# A two-helix minibinder against a Hymenobacter nucleotidyl transferase domain

The target is a polymerase nucleotidyl transferase domain-containing protein from Hymenobacter, possibly one domain of it: MITEEQIQAIVQRIVAGYQPDRIILFGSYAYGTPTEDSDLDLLVIKAGIGPERAERAIAVRRLLRGAGAPMDILVRTPTEVATAAAVRFTIEAQALNEGRILYAAA

The starting binder has 63 residues: MEELKKYIEEDEEELRQYKDFLEKLKNSPAFEKDEELIRFLESEIKKTKKQLKVAKEELKELQ

In silico complex, binder last:
Amino acid sequence: MITEEQIQAIVQRIVAGYQPDRIILFGSYAYGTPTEDSDLDLLVIKAGIGPERAERAIAVRRLLRGAGAPMDILVRTPTEVATAAAVRFTIEAQALNEGRILYAAA
Amino acid sequence: MEELKKYIEEDEEELRQYKDFLEKLKNSPAFEKDEELIRFLESEIKKTKKQLKVAKEELKELQ
């Protein structure tokens, strides 16, 4: 299982390397009971990024090489999050409503 | 309805991008093969497919 110390280290690596606007923890680490097989679920929000969602997620995942944890990383613009949140069953809607904010830029 | 259709379109494009990247990574001896990245891509493909199934079922119920 991933510890709070490991989560904070992951957050700092993303902040240093990607300069996001916000990072939100969702899924079992945020509102469930995580197991050894649970992913660390992160929604990374940053304005002004390119349209290729897979490239964004891969860029962030590469910053975390060697972190030793299974991860789910979603990287979205504020506009994309708003569109997804309008659909009540989406992961983005749940992350915004029930997730834990790990980082917010000043 | 319109937001749901847009969500599905964006997820389908994301799925295509993950599959394309994974294939390029597996087929290129010039790229370093990163087991962590391969596992990440495979997991994201599986999760995106599941999200699309749910979203498409929801759209079908809305007409």

The site centres on a target helix bearing R53, A54, A57, I58 and R61. Beside it lie a strand containing M71, D72 and I73, and a flank running from T83 to E92. The binder covers these surfaces with two helices joined by a loop. All structures and changes in binding described here are computed, and none is measured. Each candidate is compared with the reference, the best design up to that point.

## The binder face over target I58

The first candidate carries Y18V/F21D/E32W, and predicted affinity falls sharply. In the reference, binder Y18 rests on target A54 and A57, and F21 on target I58, while E32 has no steady partner. The candidate cannot be placed reliably. Removing both rings and putting a charge beside a hydrophobic residue plausibly undermines this patch, though the swaps cannot be separated.

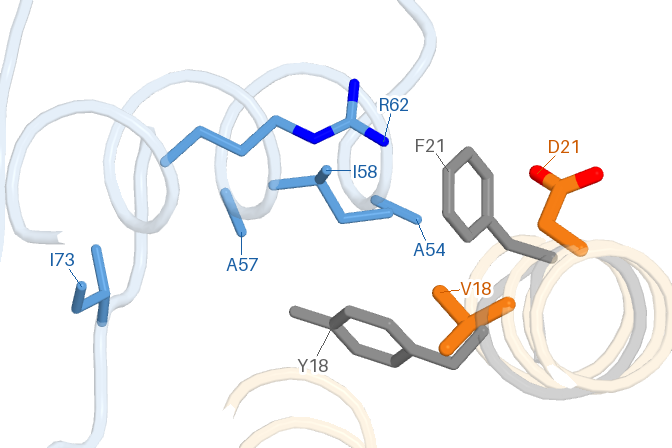
Y18V and F21D laid onto the reference pose near target A54, A57 and I58, with old side chains gray, new ones orange and target residues blue. Here and below, any dashes link polar atoms that lie close in one sampled model; the discussion ignores those that don't recur across predictions.

F21I/L37Y/S43D also brings a steep fall in predicted affinity, with no dependable bound structure. Binder F21 and L37 both lie against target I58, so reshaping them together may spoil the fit. Binder S43 only grazes target D39, and an aspartate there could add repulsion.

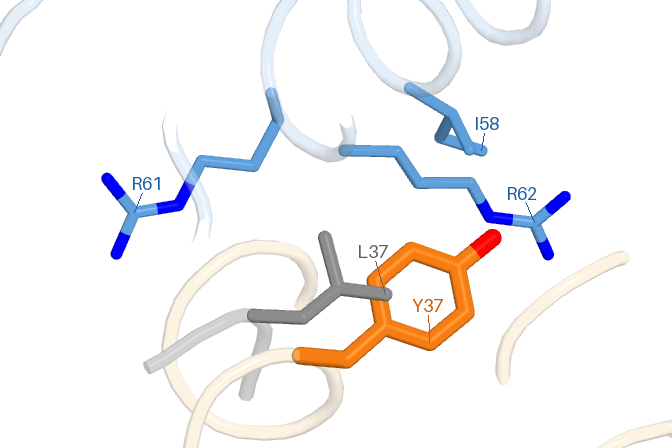
L37Y with target I58, R61 and R62.

## The second helix and the adjoining loop

With K19Q/Q51E/K56R, predicted affinity holds about level. Binder positions 19 and 56 have no steady target contact before or after, and E51 leans on target I91 as Q51 did. Glutamate and glutamine are similar in shape, which may explain the tolerance. The starting design remains the reference.

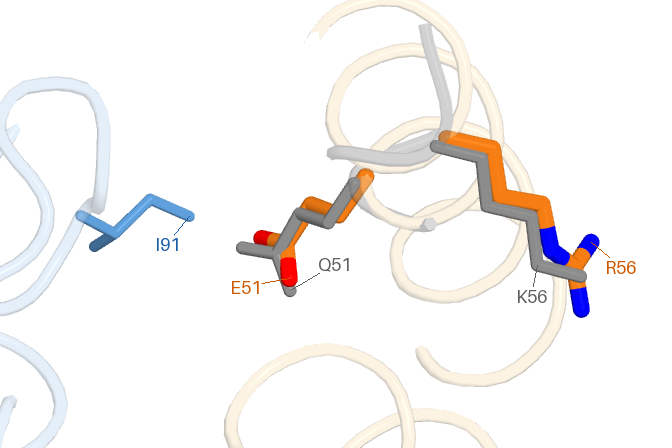
Q51E and K56R, with target I91 drawn.

F40Y/K47Q/E58R lowers predicted affinity greatly and leaves the pose uncertain. Binder F40 normally nestles among target A57, R61, M71 and I73, where an added hydroxyl may find neither room nor a partner. The candidate also removes the charge through which binder K47 pairs with target D39 and D72, and replaces E58, which touches target F89. Any of these could contribute.

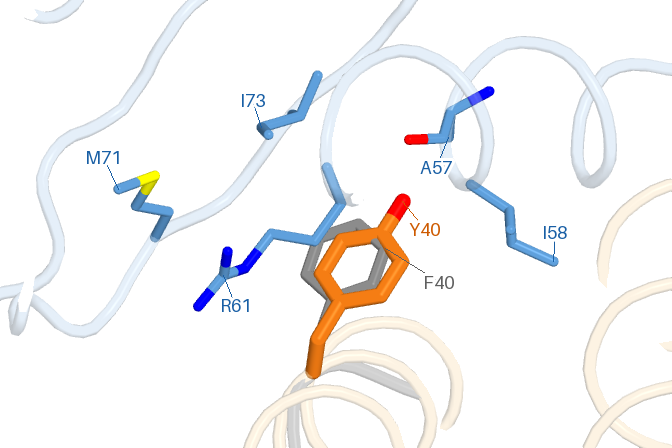
F40Y laid onto the reference pose among target A57, I58, R61, M71 and I73.

For E36Y/L37W/F40Y, predicted affinity again falls a long way. Binder E36 had formed a salt bridge with target R61 and a hydrogen bond to the backbone of target G66, while L37 and F40 supplied neighbouring hydrophobic contacts. No reliable complex emerges, perhaps because three larger side chains crowd the same stretch of target helix.

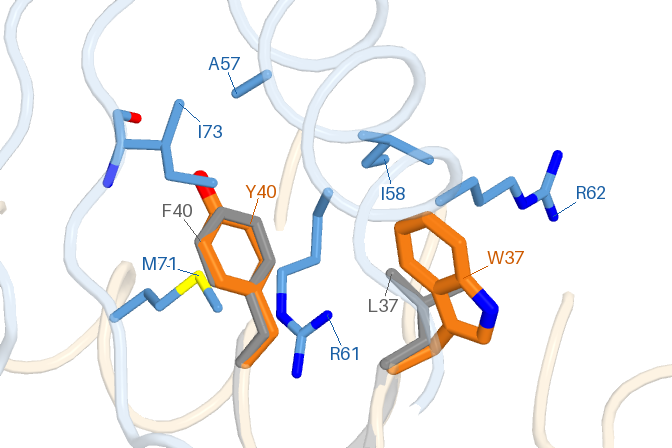
L37W and F40Y laid onto the reference pose near target A57, I58, R61 and I73.

Predicted affinity falls with E3L/E32I/E36F. Binder L3 merely brushes the target around A86, where E3 had rested, and position 32 still lacks a partner. F36 lies along target R61 and R65 but can make neither the salt bridge nor the hydrogen bond of glutamate, a likely cost. Binder Y18 also loses target A57, and F40 loses target M71.

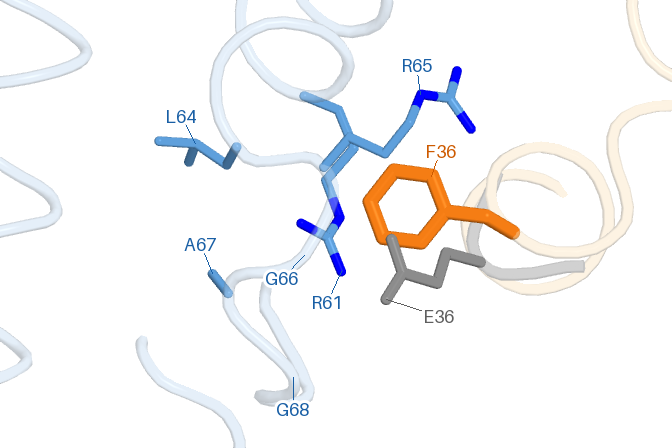
E36F beside target R61, R65 and G66.

## The central target helix

The candidate L37A/L41N shows a large fall in predicted affinity and cannot be positioned with confidence. Both binder leucines had pressed against target I58. Alanine is much shorter and asparagine is polar, so the pair probably strips away the hydrophobic cover of that residue. The individual shares are unknown.

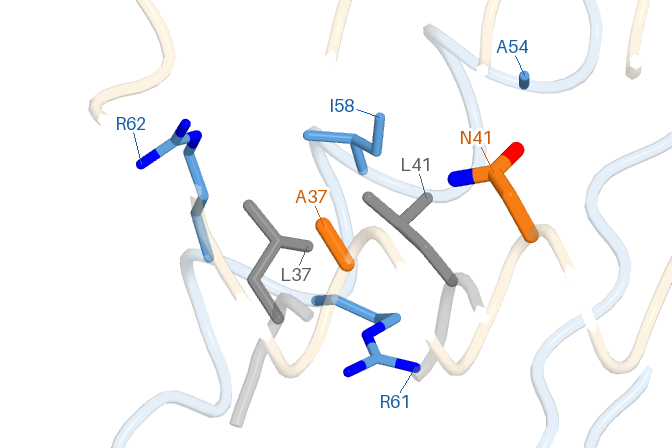
L37A and L41N near target A54, I58, R61 and R62.

E10G/E58L leaves predicted affinity essentially unchanged. Binder G10 gives up the salt bridge to target R53 and keeps only a faint contact, while L58 no longer holds target F89. Neither original contact seems essential, possibly because binder D11 and E14 also pair with target R53. The swaps are not retained.

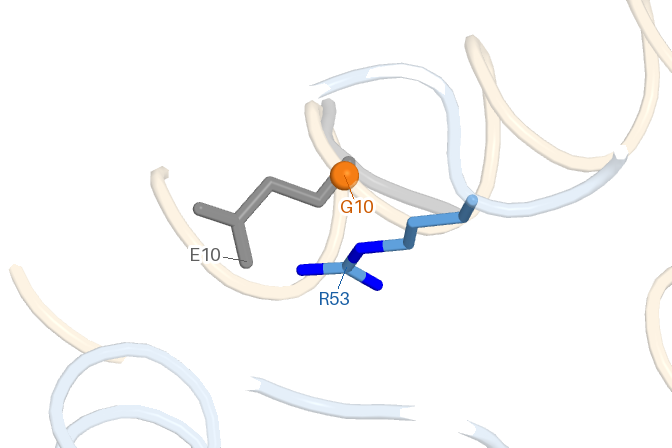
E10G next to target R53.

With Y18F/E36Y/E44D, predicted affinity falls. Binder F18 preserves the contacts with target A54 and A57. Y36 lies against target R61 and R65 and hydrogen-bonds to the R61 backbone, but the salt bridge is gone, as it was with phenylalanine. Binder D44 stays close to the like charge of target D72 without resting against it. Binder F40 also loses target M71 and I73, and Q17 loosens from target A54, so the cost may be spread widely.

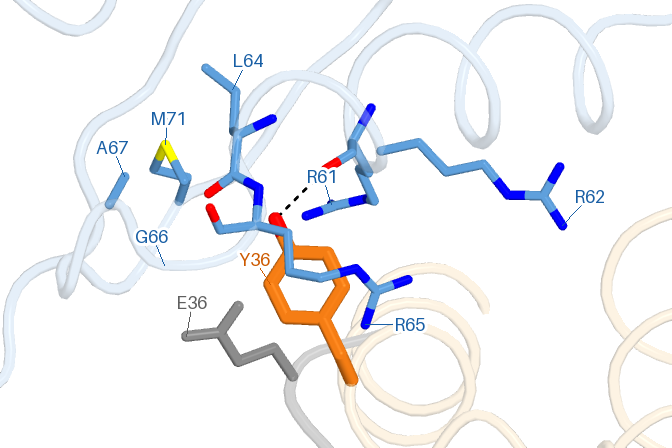
E36Y with target R61, R65, G66 and M71.

K6N/Y18I produces a severe fall in predicted affinity, and no trustworthy pose. Binder K6 had touched target T83, and Y18 had covered target A54 and A57. Like valine, isoleucine branches near the backbone and may replace a flat ring poorly over these alanines, although K6N could share the blame.

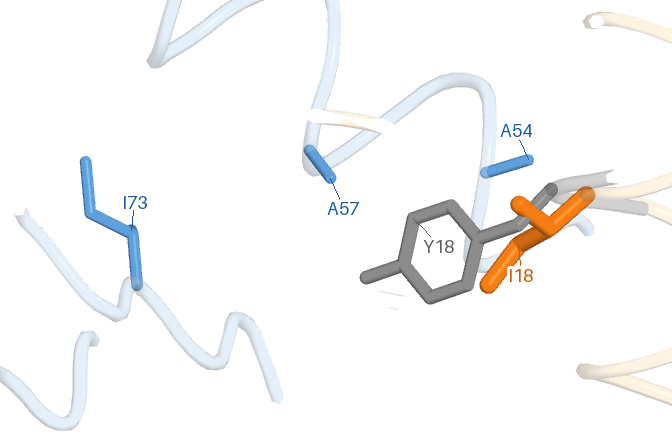
Y18I near target A54, A57 and I73.

## Around target E52 and D72

E10D/F21H raises predicted affinity. Binder D10 keeps the contact and salt bridge with target R53. H21 still lies on target I58 and adds a hydrogen bond to target E52, suggesting that a polar ring suits this border between hydrophobic and charged surface. Binder E13 is no longer close to the like charge of target E52, and E36 and L37 gain contacts with target R65 and R61 respectively. Against this, binder Q17 loses its bond to target E52, and Y18 loses target A57. Neither swap is tested alone, and both pass into the new reference.

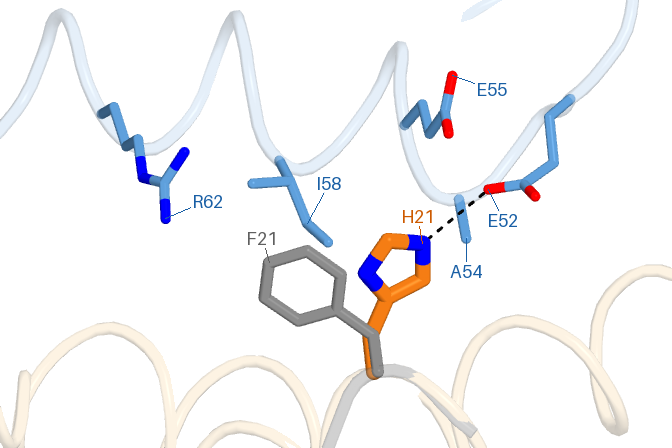
F21H with target E52, A54 and I58.

Predicted affinity rises with E44M/K47L/V54I. Binder E44 had hydrogen-bonded to the backbone of target I73, but it also held a negative charge beside target D72. M44 lies against both residues without that repulsion. L47 trades the salt bridges with target D39 and D72 for nonpolar contact with target D72 and I91. Uncharged, flexible side chains may therefore fit this strand better than the original charged pair.

Binder I54 only skims target F89, which also loses binder L4 and A55. Meanwhile L4 reaches target V87, and Y7 gains a contact and a hydrogen bond with target E92. The credit belongs to the set, and all three swaps join the reference.

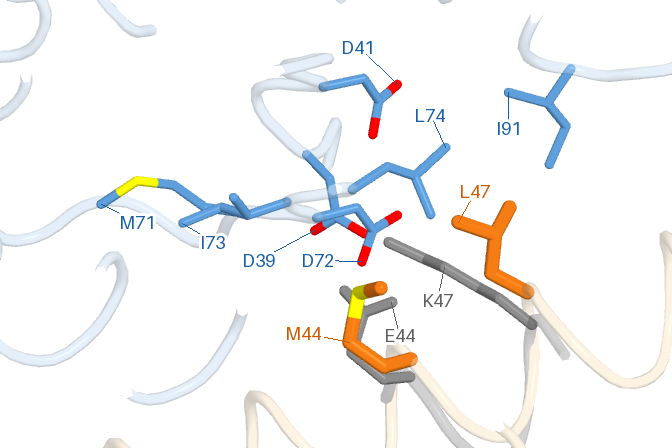
E44M and K47L near target D39, D72, I73 and I91.

Y18L/D34Y/M44W sends predicted affinity down sharply. Binder L18 still touches target A54, but Y34 forfeits the salt bridge to target R65. W44 contacts target A54, A57 and L74 instead of D72 and I73, as though too bulky for the place methionine occupies. Farther away, binder Y7 loosens from target E92, and Q51 loses its hydrogen bond to the backbone of target F89.

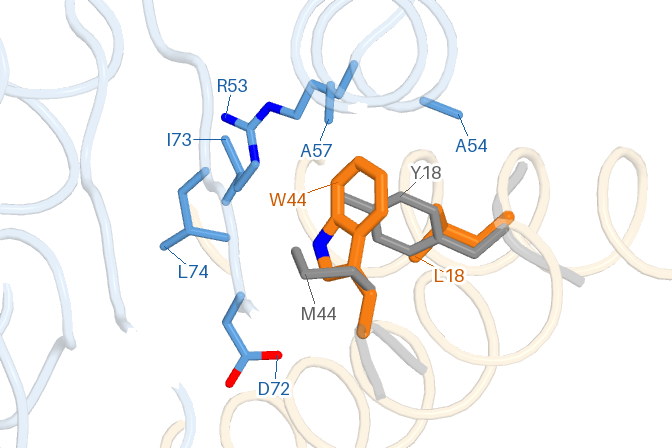
M44W and Y18L with target A54, A57, D72, I73 and L74.

## The first helix and the target strand

Y7F/F40L lowers predicted affinity. Binder F7 still rests on target A84 and T90 but, lacking a hydroxyl, cannot bond to target E92. The smaller L40 keeps target A57, R61 and I73 while losing M71 and D72. Binder M44 gains target L74, but L4 loses target V87 and Q51 its bond to target F89. Either swap could explain the fall.

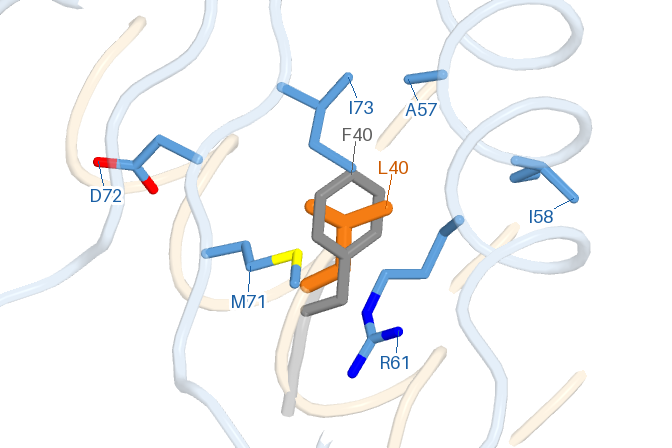
F40L among target A57, R61, M71, D72 and I73.

Under E3R/K6R, predicted affinity stays about the same. Binder R3 touches target A86 as glutamate did, despite the reversed charge, and R6 makes no steady contact where lysine met target T83. This end of the helix appears tolerant of long charged side chains. The reference is unchanged.

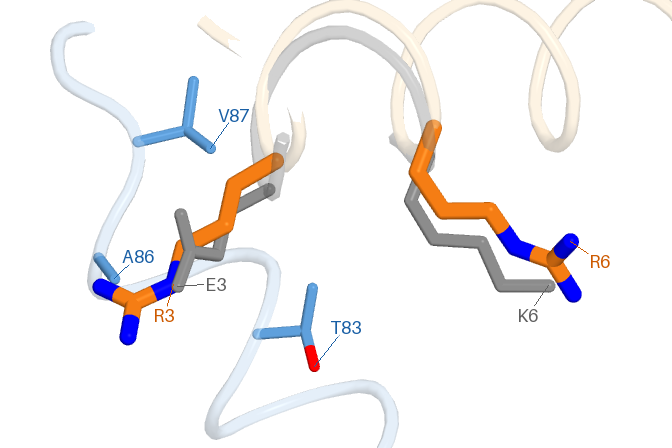
E3R and K6R near target T83, A86 and V87.

With E14Q/Q17L/D34E, the fall in predicted affinity is large. Binder Q14 hydrogen-bonds to target R76 but loses the salt bridges to target R53 and R76. L17 still touches target E52, yet cannot reproduce glutamine's hydrogen bonds to that side chain and to the backbone of target R53 and A54. Binder Y7 also parts from target E92. These losses seem to outweigh the gains, which include binder E34 pairing with target R62 as well as R65, and L4 and I54 settling on target F89.

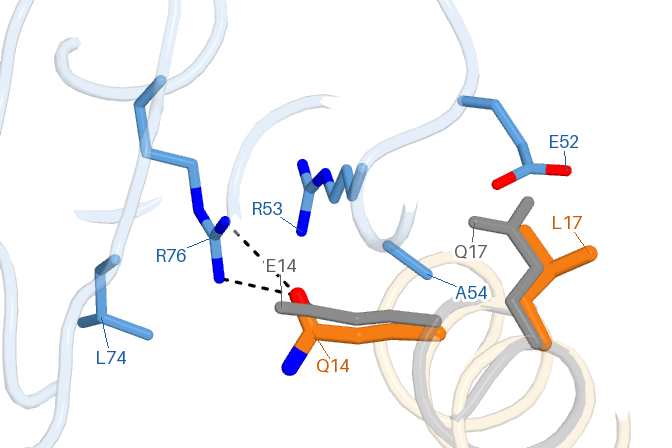
Q17L and E14Q with target E52, R53, A54 and R76.

## The interface as a whole

The best design carries E10D/F21H/E44M/K47L/V54I. Its predicted affinity is far above that of the start, and its interface is modelled with confidence, although the hydrogen bond from binder H21 to target E52 does not persist in this model.

Its sequence is: MEELKKYIEDDEEELRQYKDHLEKLKNSPAFEKDEELIRFLESMIKLTKKQLKIAKEELKELQ

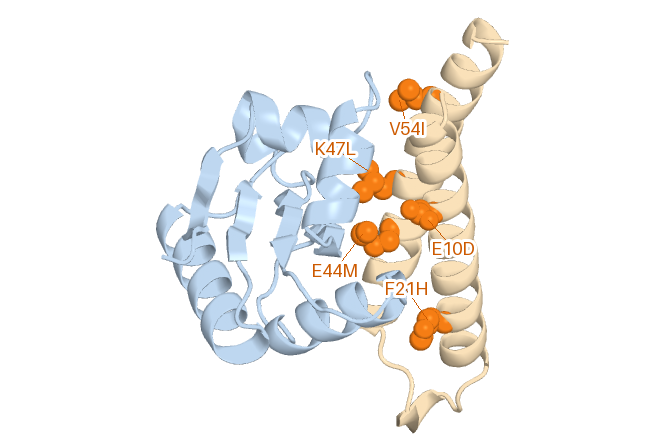
The final complex, with the target pale blue, the binder pale orange and side chains that differ from the start as orange spheres.

Because the swaps come in groups, preferences at single positions remain inferences. At the centre, the predictions favor a close hydrophobic fit: binder F40 between the target's helix and strand, leucines at 37 and 41 against target I58, tyrosine at 18 over target A54, and a ring at 21, with histidine in the best design. Beside target D72 and I91, they favor uncharged, moderately sized side chains such as binder M44 and L47.

Around that centre, the predictions favor acids at binder 14, 34 and 36 facing the target's arginines, glutamine at 17 to bond to the target backbone, and tyrosine at 7 to reach target E92. Binder positions 3, 10, 19, 56 and 58 appear more forgiving. The changes to avoid, each seen in candidates with lower predicted affinity, are aliphatic residues at 18, rings at 36, a smaller or bulkier residue at 37, tyrosine or leucine at 40, tryptophan at 44, and the joint loss of the charge at 14 and the amide at 17.